User: The target is a redoxin family protein from Polymorphobacter.

Target sequence: MTLWRRPSRIVAPVALGLAVVLLGYRWSQRPVDHPAIGAPFPPLALASLSGTPPLTDAGLRAGHVTLVNLFASWCVPCRAEAPQLAALHDAGLVVVGIAVRDTPGDAAAFIAATHSKFDHVELDPHSAVQAALGTTGIPETWVVDGHGFVRARFTGDLHAGDLPAVRAAVAAAS

Starting minibinder: GPPYGYYPSYAERARRARIRRIEIRIALILRIIRRIIVRILERRARKASSREEREDILEFRRNIIAGANLIIFVLLLPPP

This is the structural model for those sequences.
């Protein structure tokens, strides 16, 4: 019996194989929680930028949601998101900036140039916060609930179209 | 909110939307191709010279329909 006389015998296994590959690909693209979600925000002793109020571990557990933004003055997309972070701050949200692998002078110049609005600015010259969170990218915005627990992670620069999702994550964390 | 605490970036959402449009377009094309192939196989089955040949063609038609429908179903599933 030759395969050309019975090509229908291979259609079913080929279609099934392709379906399995497609389903496997879709499974690999499913959203997966970052391991830091549900854990306490790292207790880090960071130096505060001169002229800004220091952030304390007690401040993260003060009963309000905090947005923690990881940024750097040398980070081009960090400039693009500054208006979105300012809009969130103007809406009454507490926004904390952590300057990663940056100097105090460069971070201050960045904040002034972009008109950034942070309730606290902390300096992390050795990426300790990123290491403790298990992340490497900037910018990132993390949602911390009023008990100091990490509830959401936004990777990359925030666009205006992201603000409803940020507000939803804040509401879920409240 | 999302069940996983995961909020993909704007760029990632845009990428996923593009992939989704491609998947839907492929599914629509597969429906057209399935229709064409089925019509060809039905015509060949009517012209078959023996019952054995006709039954082979109709078996192939059934497998094409089942295979295409499976792939179309997977492509049209909501994204995870």
């Amino acid at each position: 019996m030759t395969l050309w006389r019975r090509p229908s015998r291979i259609v079913a296994p080929v279609a099934l194989g392709l379906a399995v590959v497609l389903l496997g690909y879709r499974w690999s693209q499913r959203p997966v929680d970052h391991p830091a979600i549900g854990a306490p925000f790292p207790p880090l002793a960071l130096a505060s930028l001169s002229g800004t109020p220091p952030l304390t571990d007690a401040g993260l557990r003060a009963g309000h949601v905090t947005l923690v933004n990881l940024f750097a003055s040398w980070c081009v997309p960090c400039r693009a998101e500054a208006p979105q972070l300012a809009a969130l701050h103007d809406a009454g949200l507490v926004v904390v900036g952590i300057a990663v692998r940056d100097t105090p002078g460069d971070a201050a110049a960045f904040i002034a140039a972009t008109h950034s609005k942070f309730d606290h600015v902390e300096l992390d010259p050795h990426s300790a916060v990123q290491a403790a969170l298990g992340t490497t990218g900037i910018p990132e915005t993390w949602v911390v609930d009023g008990h100091g627990f990490v509830r959401a992670r936004f990777t990359g620069d925030l666009h205006a179209g992201d603000l409803p999702a940020v507000r939803a994550a804040v509401a879920a964390a409240s | 909110g999302p069940p996983y605490g995961y909020y993909p970036s704007y760029a990632e959402r845009a990428r996923r939307a593009r992939i989704r449009r491609i998947e839907i377009r492929i599914a629509l094309i597969l429906r057209i191709i399935r229709r064409i192939i089925v019509r060809i196989l039905e015509r060949r089955a009517r012209k078959a010279s023996s019952r054995e040949e006709r039954e082979d063609i109709l078996e192939f038609r059934r497998n094409i329909i089942a295979g295409a429908n499976l792939i179309i179903f997977v492509l049209l599933l909501p994204p995870p």

All structures and outcomes here come from computation, not from experiment.

Comment on whether changing binder phenylalanine 60 to leucine and proline 80 to tryptophan favours or disfavours binding.

Expert: Phe60 rests against target Pro7, Ser8 and Val11, and Pro80 against target Arg26 and Arg30. The pair is predicted to favour binding, and this variant becomes the incumbent. Leu60 keeps only Ser8, while Trp80 hydrogen-bonds to the target's Arg26 backbone and covers Trp27, Arg30 and Pro31. The broad indole plausibly helps, though neither substitution is tested alone.

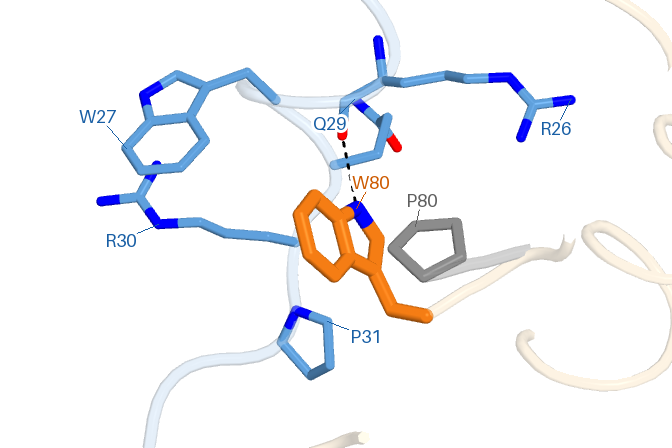
Proline 80 to tryptophan, with the old side chain gray, the new one orange, and target Arg26, Trp27, Arg30 and Pro31 blue. Dashes in these pictures mark polar contacts in a single prediction; only those that persist from model to model count as bonds in the text.

User: Consider lysine 47 to arginine in the binder's first helix. Does it raise, lower, or preserve binding?

Expert: Lys47 has no stable contact with the target. Predicted binding is preserved, and the incumbent stays. Arginine keeps the charge and likewise finds no partner.

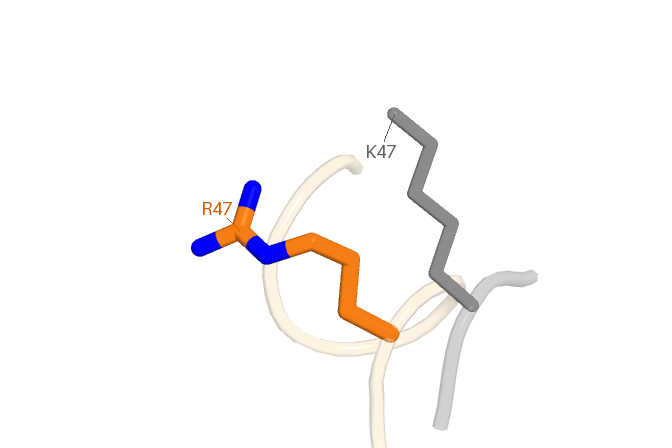
Lysine 47 to arginine, with no target residue near enough to show.

User: After tyrosine 7 to glutamate and arginine 15 to alanine, how well does this binder bind?

Expert: Tyr7, in the opening loop, lies against target Ala152, Phe154, Ala165 and Ala169, and pairs its backbone with Arg153 and Thr155. Arg15 hydrogen-bonds to target Gln29. The variant is expected to bind less well and is dropped. Glu7 retains only Ala152 and Phe154, and Ala15 loses Gln29. Glutamate probably suits this nonpolar patch poorly, but either loss could matter.

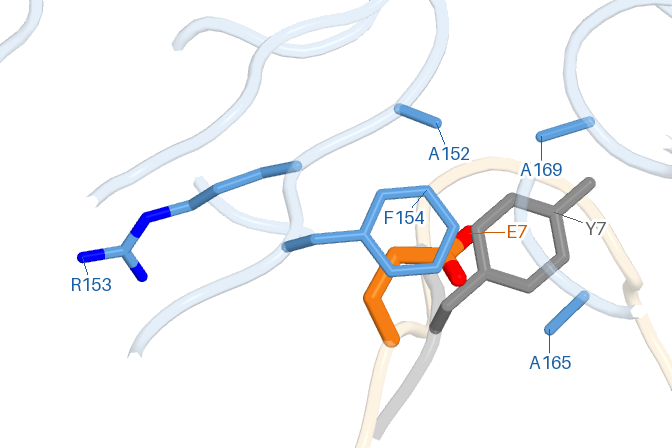
Tyrosine 7 to glutamate, beside target Ala152, Arg153, Phe154, Ala165 and Ala169.

User: Does leucine 60 to phenylalanine, with glycine 67 to alanine, leave binding intact?

Expert: In the binder's second helix, Leu60 meets target Ser8 and Gly67 grazes target Ala15. Yes, predicted binding is essentially untouched, so the incumbent stands. Phe60 adds target Trp4 and Pro7, and Ala67 skims Val11 and Ala15. Contacts lost by binder Glu59 and Leu70 may offset these additions.

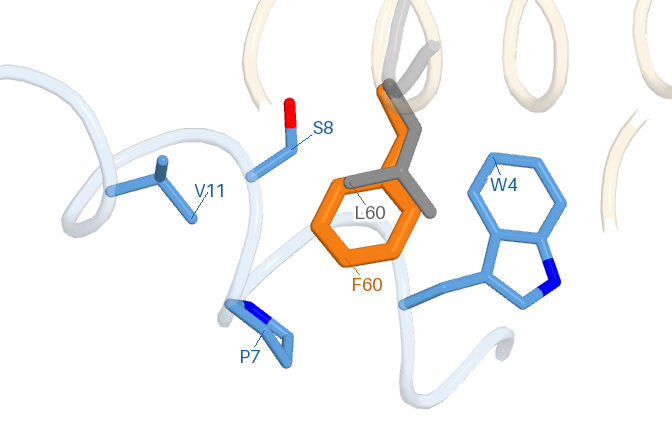
Leucine 60 to phenylalanine, near target Trp4, Pro7, Ser8 and Val11.

User: Comment on whether leucine 70 to phenylalanine with leucine 77 to glycine favours or disfavours binding.

Expert: Leu70 sits against target Leu16 and Ala19, and the Leu77 backbone hydrogen-bonds to target Arg26. The pair strongly disfavours predicted binding and is discarded. The binder cannot be placed reliably, so there are no new contacts to interpret. The ring might crowd the target helix, or glycine might loosen the binder's tail.

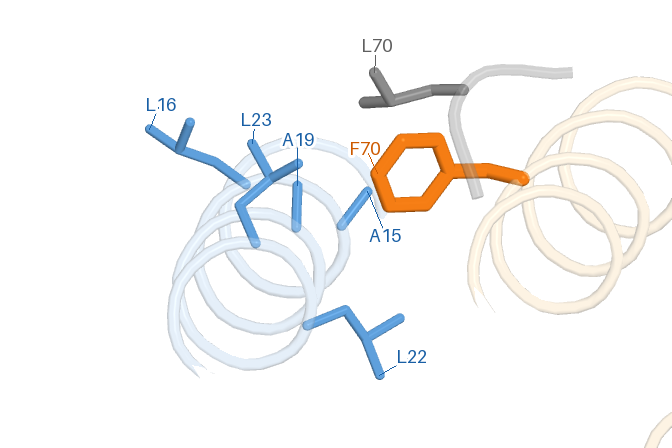
Leucine 70 to phenylalanine, with target Leu16, Ala19, Leu22 and Leu23.

User: Consider arginine 13 to phenylalanine with leucine 77 to methionine. Do they raise, lower, or preserve binding?

Expert: Arg13 forms a salt bridge with target Asp162, and Leu77 has its backbone bond to target Arg26. They lower predicted binding sharply, and neither is kept. Again no dependable binding arrangement emerges. Phenylalanine cannot replace the charge pair, a plausible cause, but methionine may contribute.

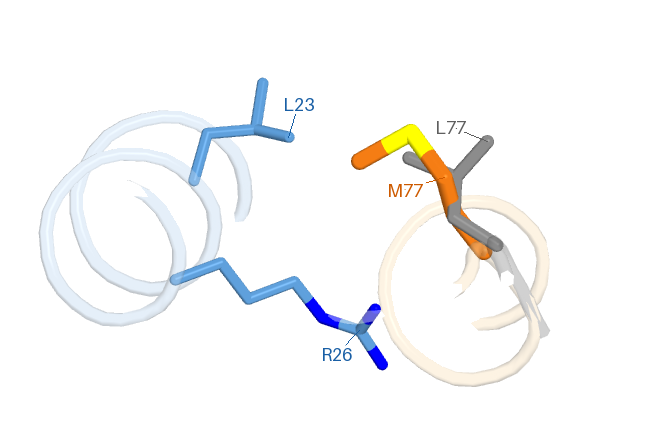
Leucine 77 to methionine, overlaid on the incumbent's pose near target Leu23 and Arg26.

User: After valine 74 to serine, how well does this binder bind?

Expert: Val74, in the second helix, nestles against target Leu22 and Leu23. The prediction is less well than before, so valine stays. Ser74 reaches only Leu22, and binder Ile71 loses target Ala19. A small polar side chain probably covers this greasy surface poorly.

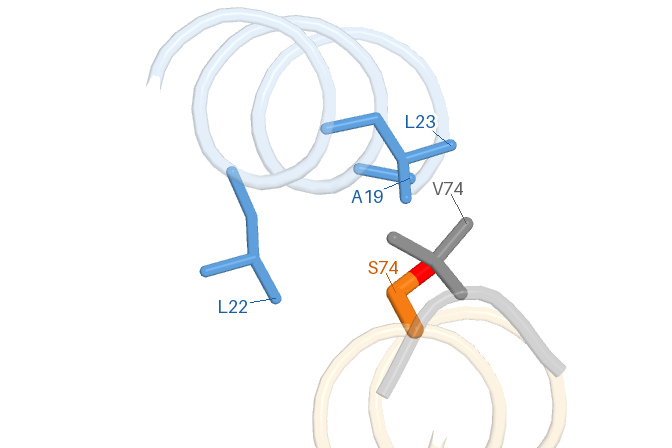
Valine 74 to serine, facing target Ala19, Leu22 and Leu23.

User: Do proline 2 to valine and glutamate 23 to leucine leave binding intact?

Expert: Pro2 brushes target Pro31, and Glu23 makes a salt bridge with target Arg26. Yes, modelled binding is about the same, and the incumbent remains. Neither new residue holds a contact, while binder Leu77 trades its hydrogen bond to Arg26 for packing. Binder Arg20 also no longer sits near Arg26, so reduced repulsion may compensate for the lost bridge.

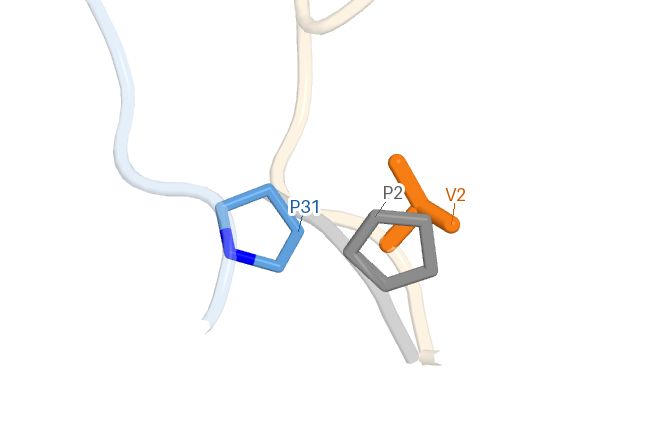
Proline 2 to valine, beside target Pro31.

User: Comment on whether leucine 60 to methionine favours or disfavours binding.

Expert: Leu60 touches target Ser8. The substitution is predicted to do neither and is not adopted. Met60 adds target Pro7, suggesting that this site accepts several sizeable hydrophobic residues without rewarding extra reach.

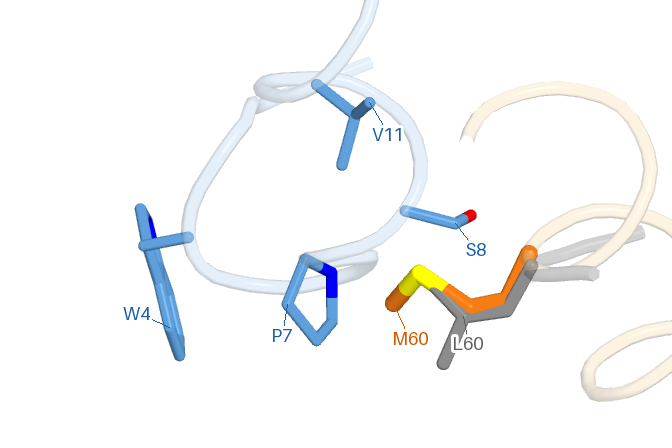
Leucine 60 to methionine, near target Trp4, Pro7, Ser8 and Val11.

User: Consider proline 2 to alanine. Does it raise, lower, or preserve binding?

Expert: Pro2 makes only glancing contact with target Pro31. Computed binding is preserved, leaving the incumbent in place. Ala2 has no lasting contact, and a new salt bridge from binder Glu59 to target Arg6 brings no evident benefit. Position 2 seems peripheral.

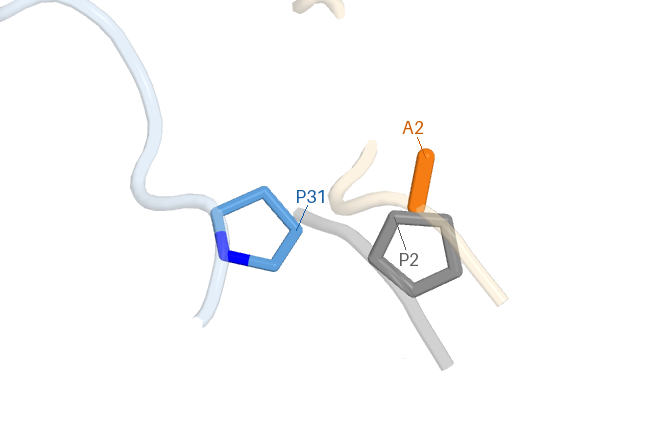
Proline 2 to alanine, beside target Pro31.

User: After tyrosine 7 to glutamate and serine 9 to asparagine, how well does this binder bind?

Expert: Tyr7 covers the target's Phe154 patch and makes backbone bonds to Arg153 and Thr155, while Ser9 also bonds to Thr155. Predicted binding is weaker, and the variant is set aside. The binder shifts, leaving Glu7 just brushing target Gly156 and Asn9 target Thr155. Binder Gly5 loses its bond to Arg153 too. Lost pairing with the target strand is the likely cause, though glutamate again has a companion substitution.

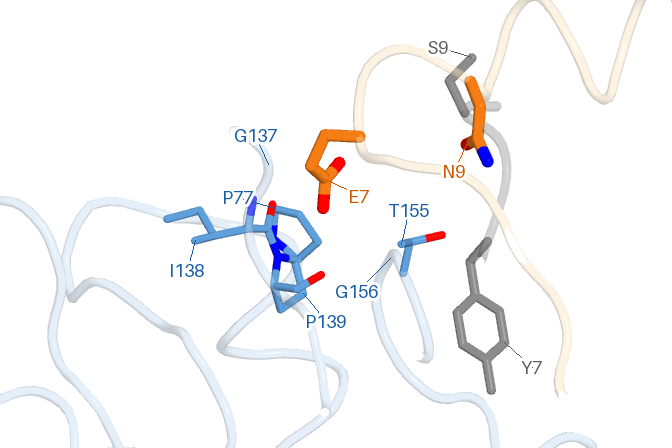
Tyrosine 7 to glutamate and serine 9 to asparagine, with the old binder overlaid on the new pose near target Pro77, Ile138, Thr155 and Gly156.

User: Does tyrosine 6 to aspartate leave binding intact?

Expert: Tyr6, in the opening loop, leans on target Arg153. Yes, and it improves predicted binding, making this the incumbent. Asp6 forms a salt bridge with Arg153, hydrogen-bonds through its backbone to target Asp33, bonds to the His34 backbone, and touches Asp33 and Ile37. A short carboxylate apparently complements the arginine better than a ring does.

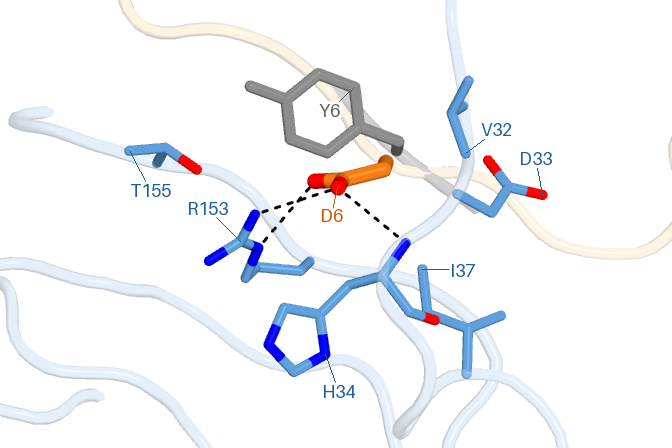
Tyrosine 6 to aspartate, among target Asp33, His34, Ile37 and Arg153.

User: Comment on whether tyrosine 4 to histidine with leucine 70 to phenylalanine favours or disfavours binding.

Expert: Here Tyr4 grazes target Asp33, and Leu70 contacts target Ala19. The pair is predicted to disfavour binding heavily and is dropped. His4 settles against target Pro31 and Asp33, and Phe70 adds target Leu23. However, binder Ile71 loses target Ala15 and Ala19, and binder Leu75 its backbone bond to Arg26. The ring may wedge the helices apart, consistent with both Phe70 variants, although neither isolates it.

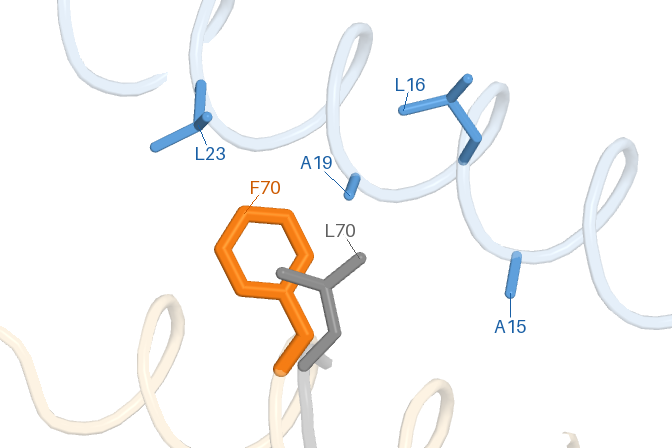
Leucine 70 to phenylalanine, facing target Ala15, Leu16, Ala19 and Leu23.

User: Consider tyrosine 10 to glutamine with glutamate 23 to glutamine. Do they raise, lower, or preserve binding?

Expert: In the first helix, Tyr10 rests on target His159, and Glu23 pairs with target Arg26. They raise predicted binding, and both enter the incumbent. Gln10 keeps the His159 contact and adds a hydrogen bond. Gln23 gives up the bridge, but binder Arg20 is no longer close to Arg26. The new bond, eased repulsion or both could be responsible.

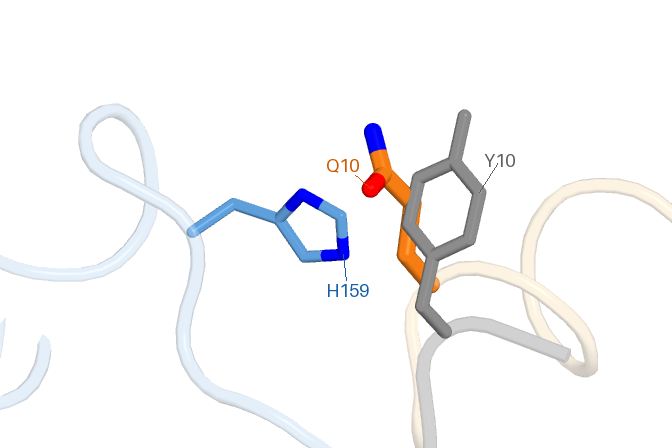
Tyrosine 10 to glutamine, beside target His159.

User: After glutamate 52 to lysine, how well does this binder bind?

Expert: Glu52, in the second helix, has no consistent target partner. It is expected to bind about as well as before, so the incumbent holds. Lys52 is equally unengaged, which probably explains why charge reversal is tolerated.

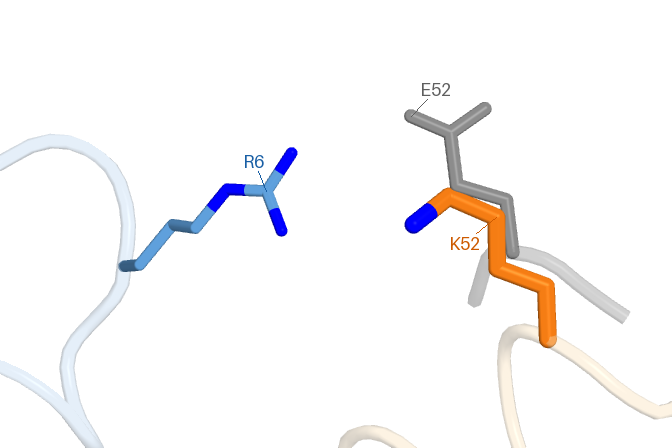
Glutamate 52 to lysine, with target Arg6.

User: Do aspartate 6 to asparagine and leucine 75 to valine leave binding intact?

Expert: Asp6 engages target Arg153 and Asp33, and Leu75 lies against target Leu22. No, they severely impair predicted binding and are rejected. Asn6 offers Arg153 only a neutral hydrogen bond, Val75 loses Leu22, and binder Trp80 loses target Trp27. The missing charge and packing may each outweigh the backbone bonds gained in the opening loop.

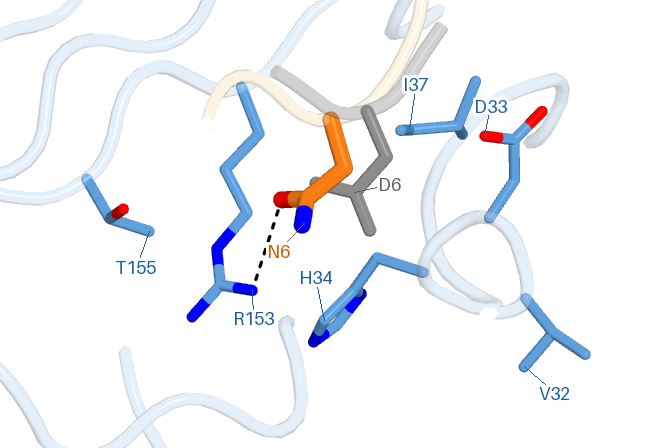
Aspartate 6 to asparagine, among target Asp33, His34, Arg153 and Thr155.

User: Comment on whether aspartate 6 to tyrosine with glutamine 10 to tyrosine favours or disfavours binding.

Expert: Asp6 bridges to target Arg153 and bonds to Asp33, while Gln10 hydrogen-bonds to target His159. The pair greatly disfavours modelled binding, so the incumbent stays. Tyr6 merely touches target Pro31, and Tyr10 His159. Losing the polar bonds probably explains this, in line with aspartate's earlier gain, but position 10's share is unknown.

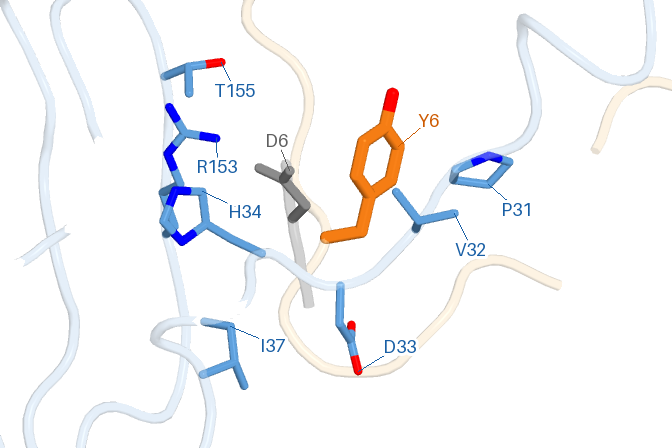
Aspartate 6 to tyrosine, near target Pro31, Asp33 and Arg153.

User: Consider leucine 60 to serine with leucine 77 to tyrosine. Do they raise, lower, or preserve binding?

Expert: Leu60 presses against target Ser8, and Leu77 against target Arg26. They lower predicted binding steeply, and neither is retained. Both replacements only skim those partners. Binder Asn63 loses target Val11, Pro78 loses its bond to target Arg26, and binder Arg20 again approaches that arginine. Both ends of the helical contact may loosen, with neither substitution separately implicated.

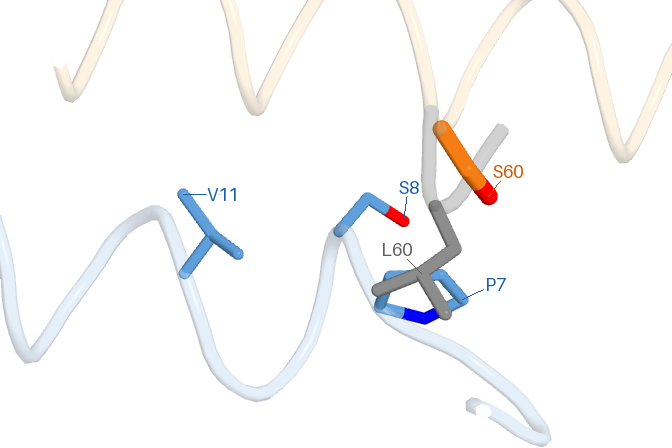
Leucine 60 to serine, near target Pro7, Ser8 and Val11.

User: Which design is best overall, and what does this target want from a binder?

Expert: The best is the incumbent carrying Asp6, Gln10, Gln23, Leu60 and Trp80: GPPYGDYPSQAERARRARIRRIQIRIALILRIIRRIIVRILERRARKASSREEREDILELRRNIIAGANLIIFVLLLPPW

It is predicted to bind far better than the starting design, with a confidently modelled interface.

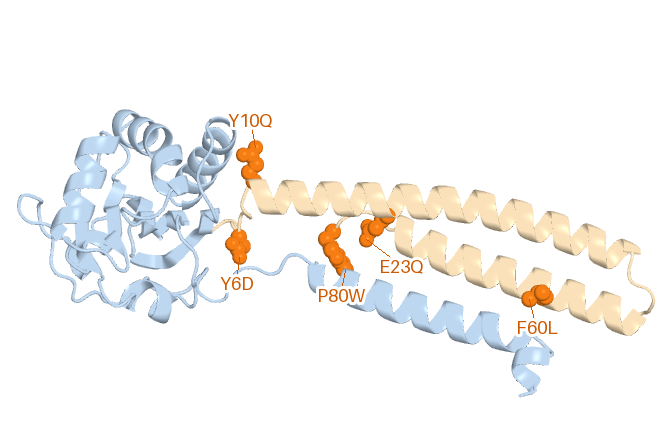
The final complex, with the target pale blue, the binder pale orange and side chains that differ from the start as orange spheres.

The predictions favour two gripping regions. In one, the backbones of binder Gly5, Tyr7 and Ser9 pair with the target strand at Arg153 and Thr155. This region appears to want aspartate at 6 for target Arg153, an aromatic at 7 over Phe154, a hydrogen-bonding amide at 10 for His159, and a positive charge at 13 for Asp162. Of these, only aspartate's benefit is isolated.

In the other, binder Ile64, Leu70, Ile71, Val74 and Leu75 lay aliphatic side chains along the target's hydrophobic helix, from Val11 to Leu23. Binder Leu77, Pro78 and the large aromatic Trp80 continue around target Arg26. Position 60 accepts leucine, methionine or phenylalanine, while 2, 23, 47 and 52 tolerate the changes tried.

The predictions argue against serine at 74 and against removing the charge at 6. On evidence from paired substitutions only, they also discourage glutamate at 7, phenylalanine at 13 or 70, serine at 60, shortening Leu75 and replacing Leu77.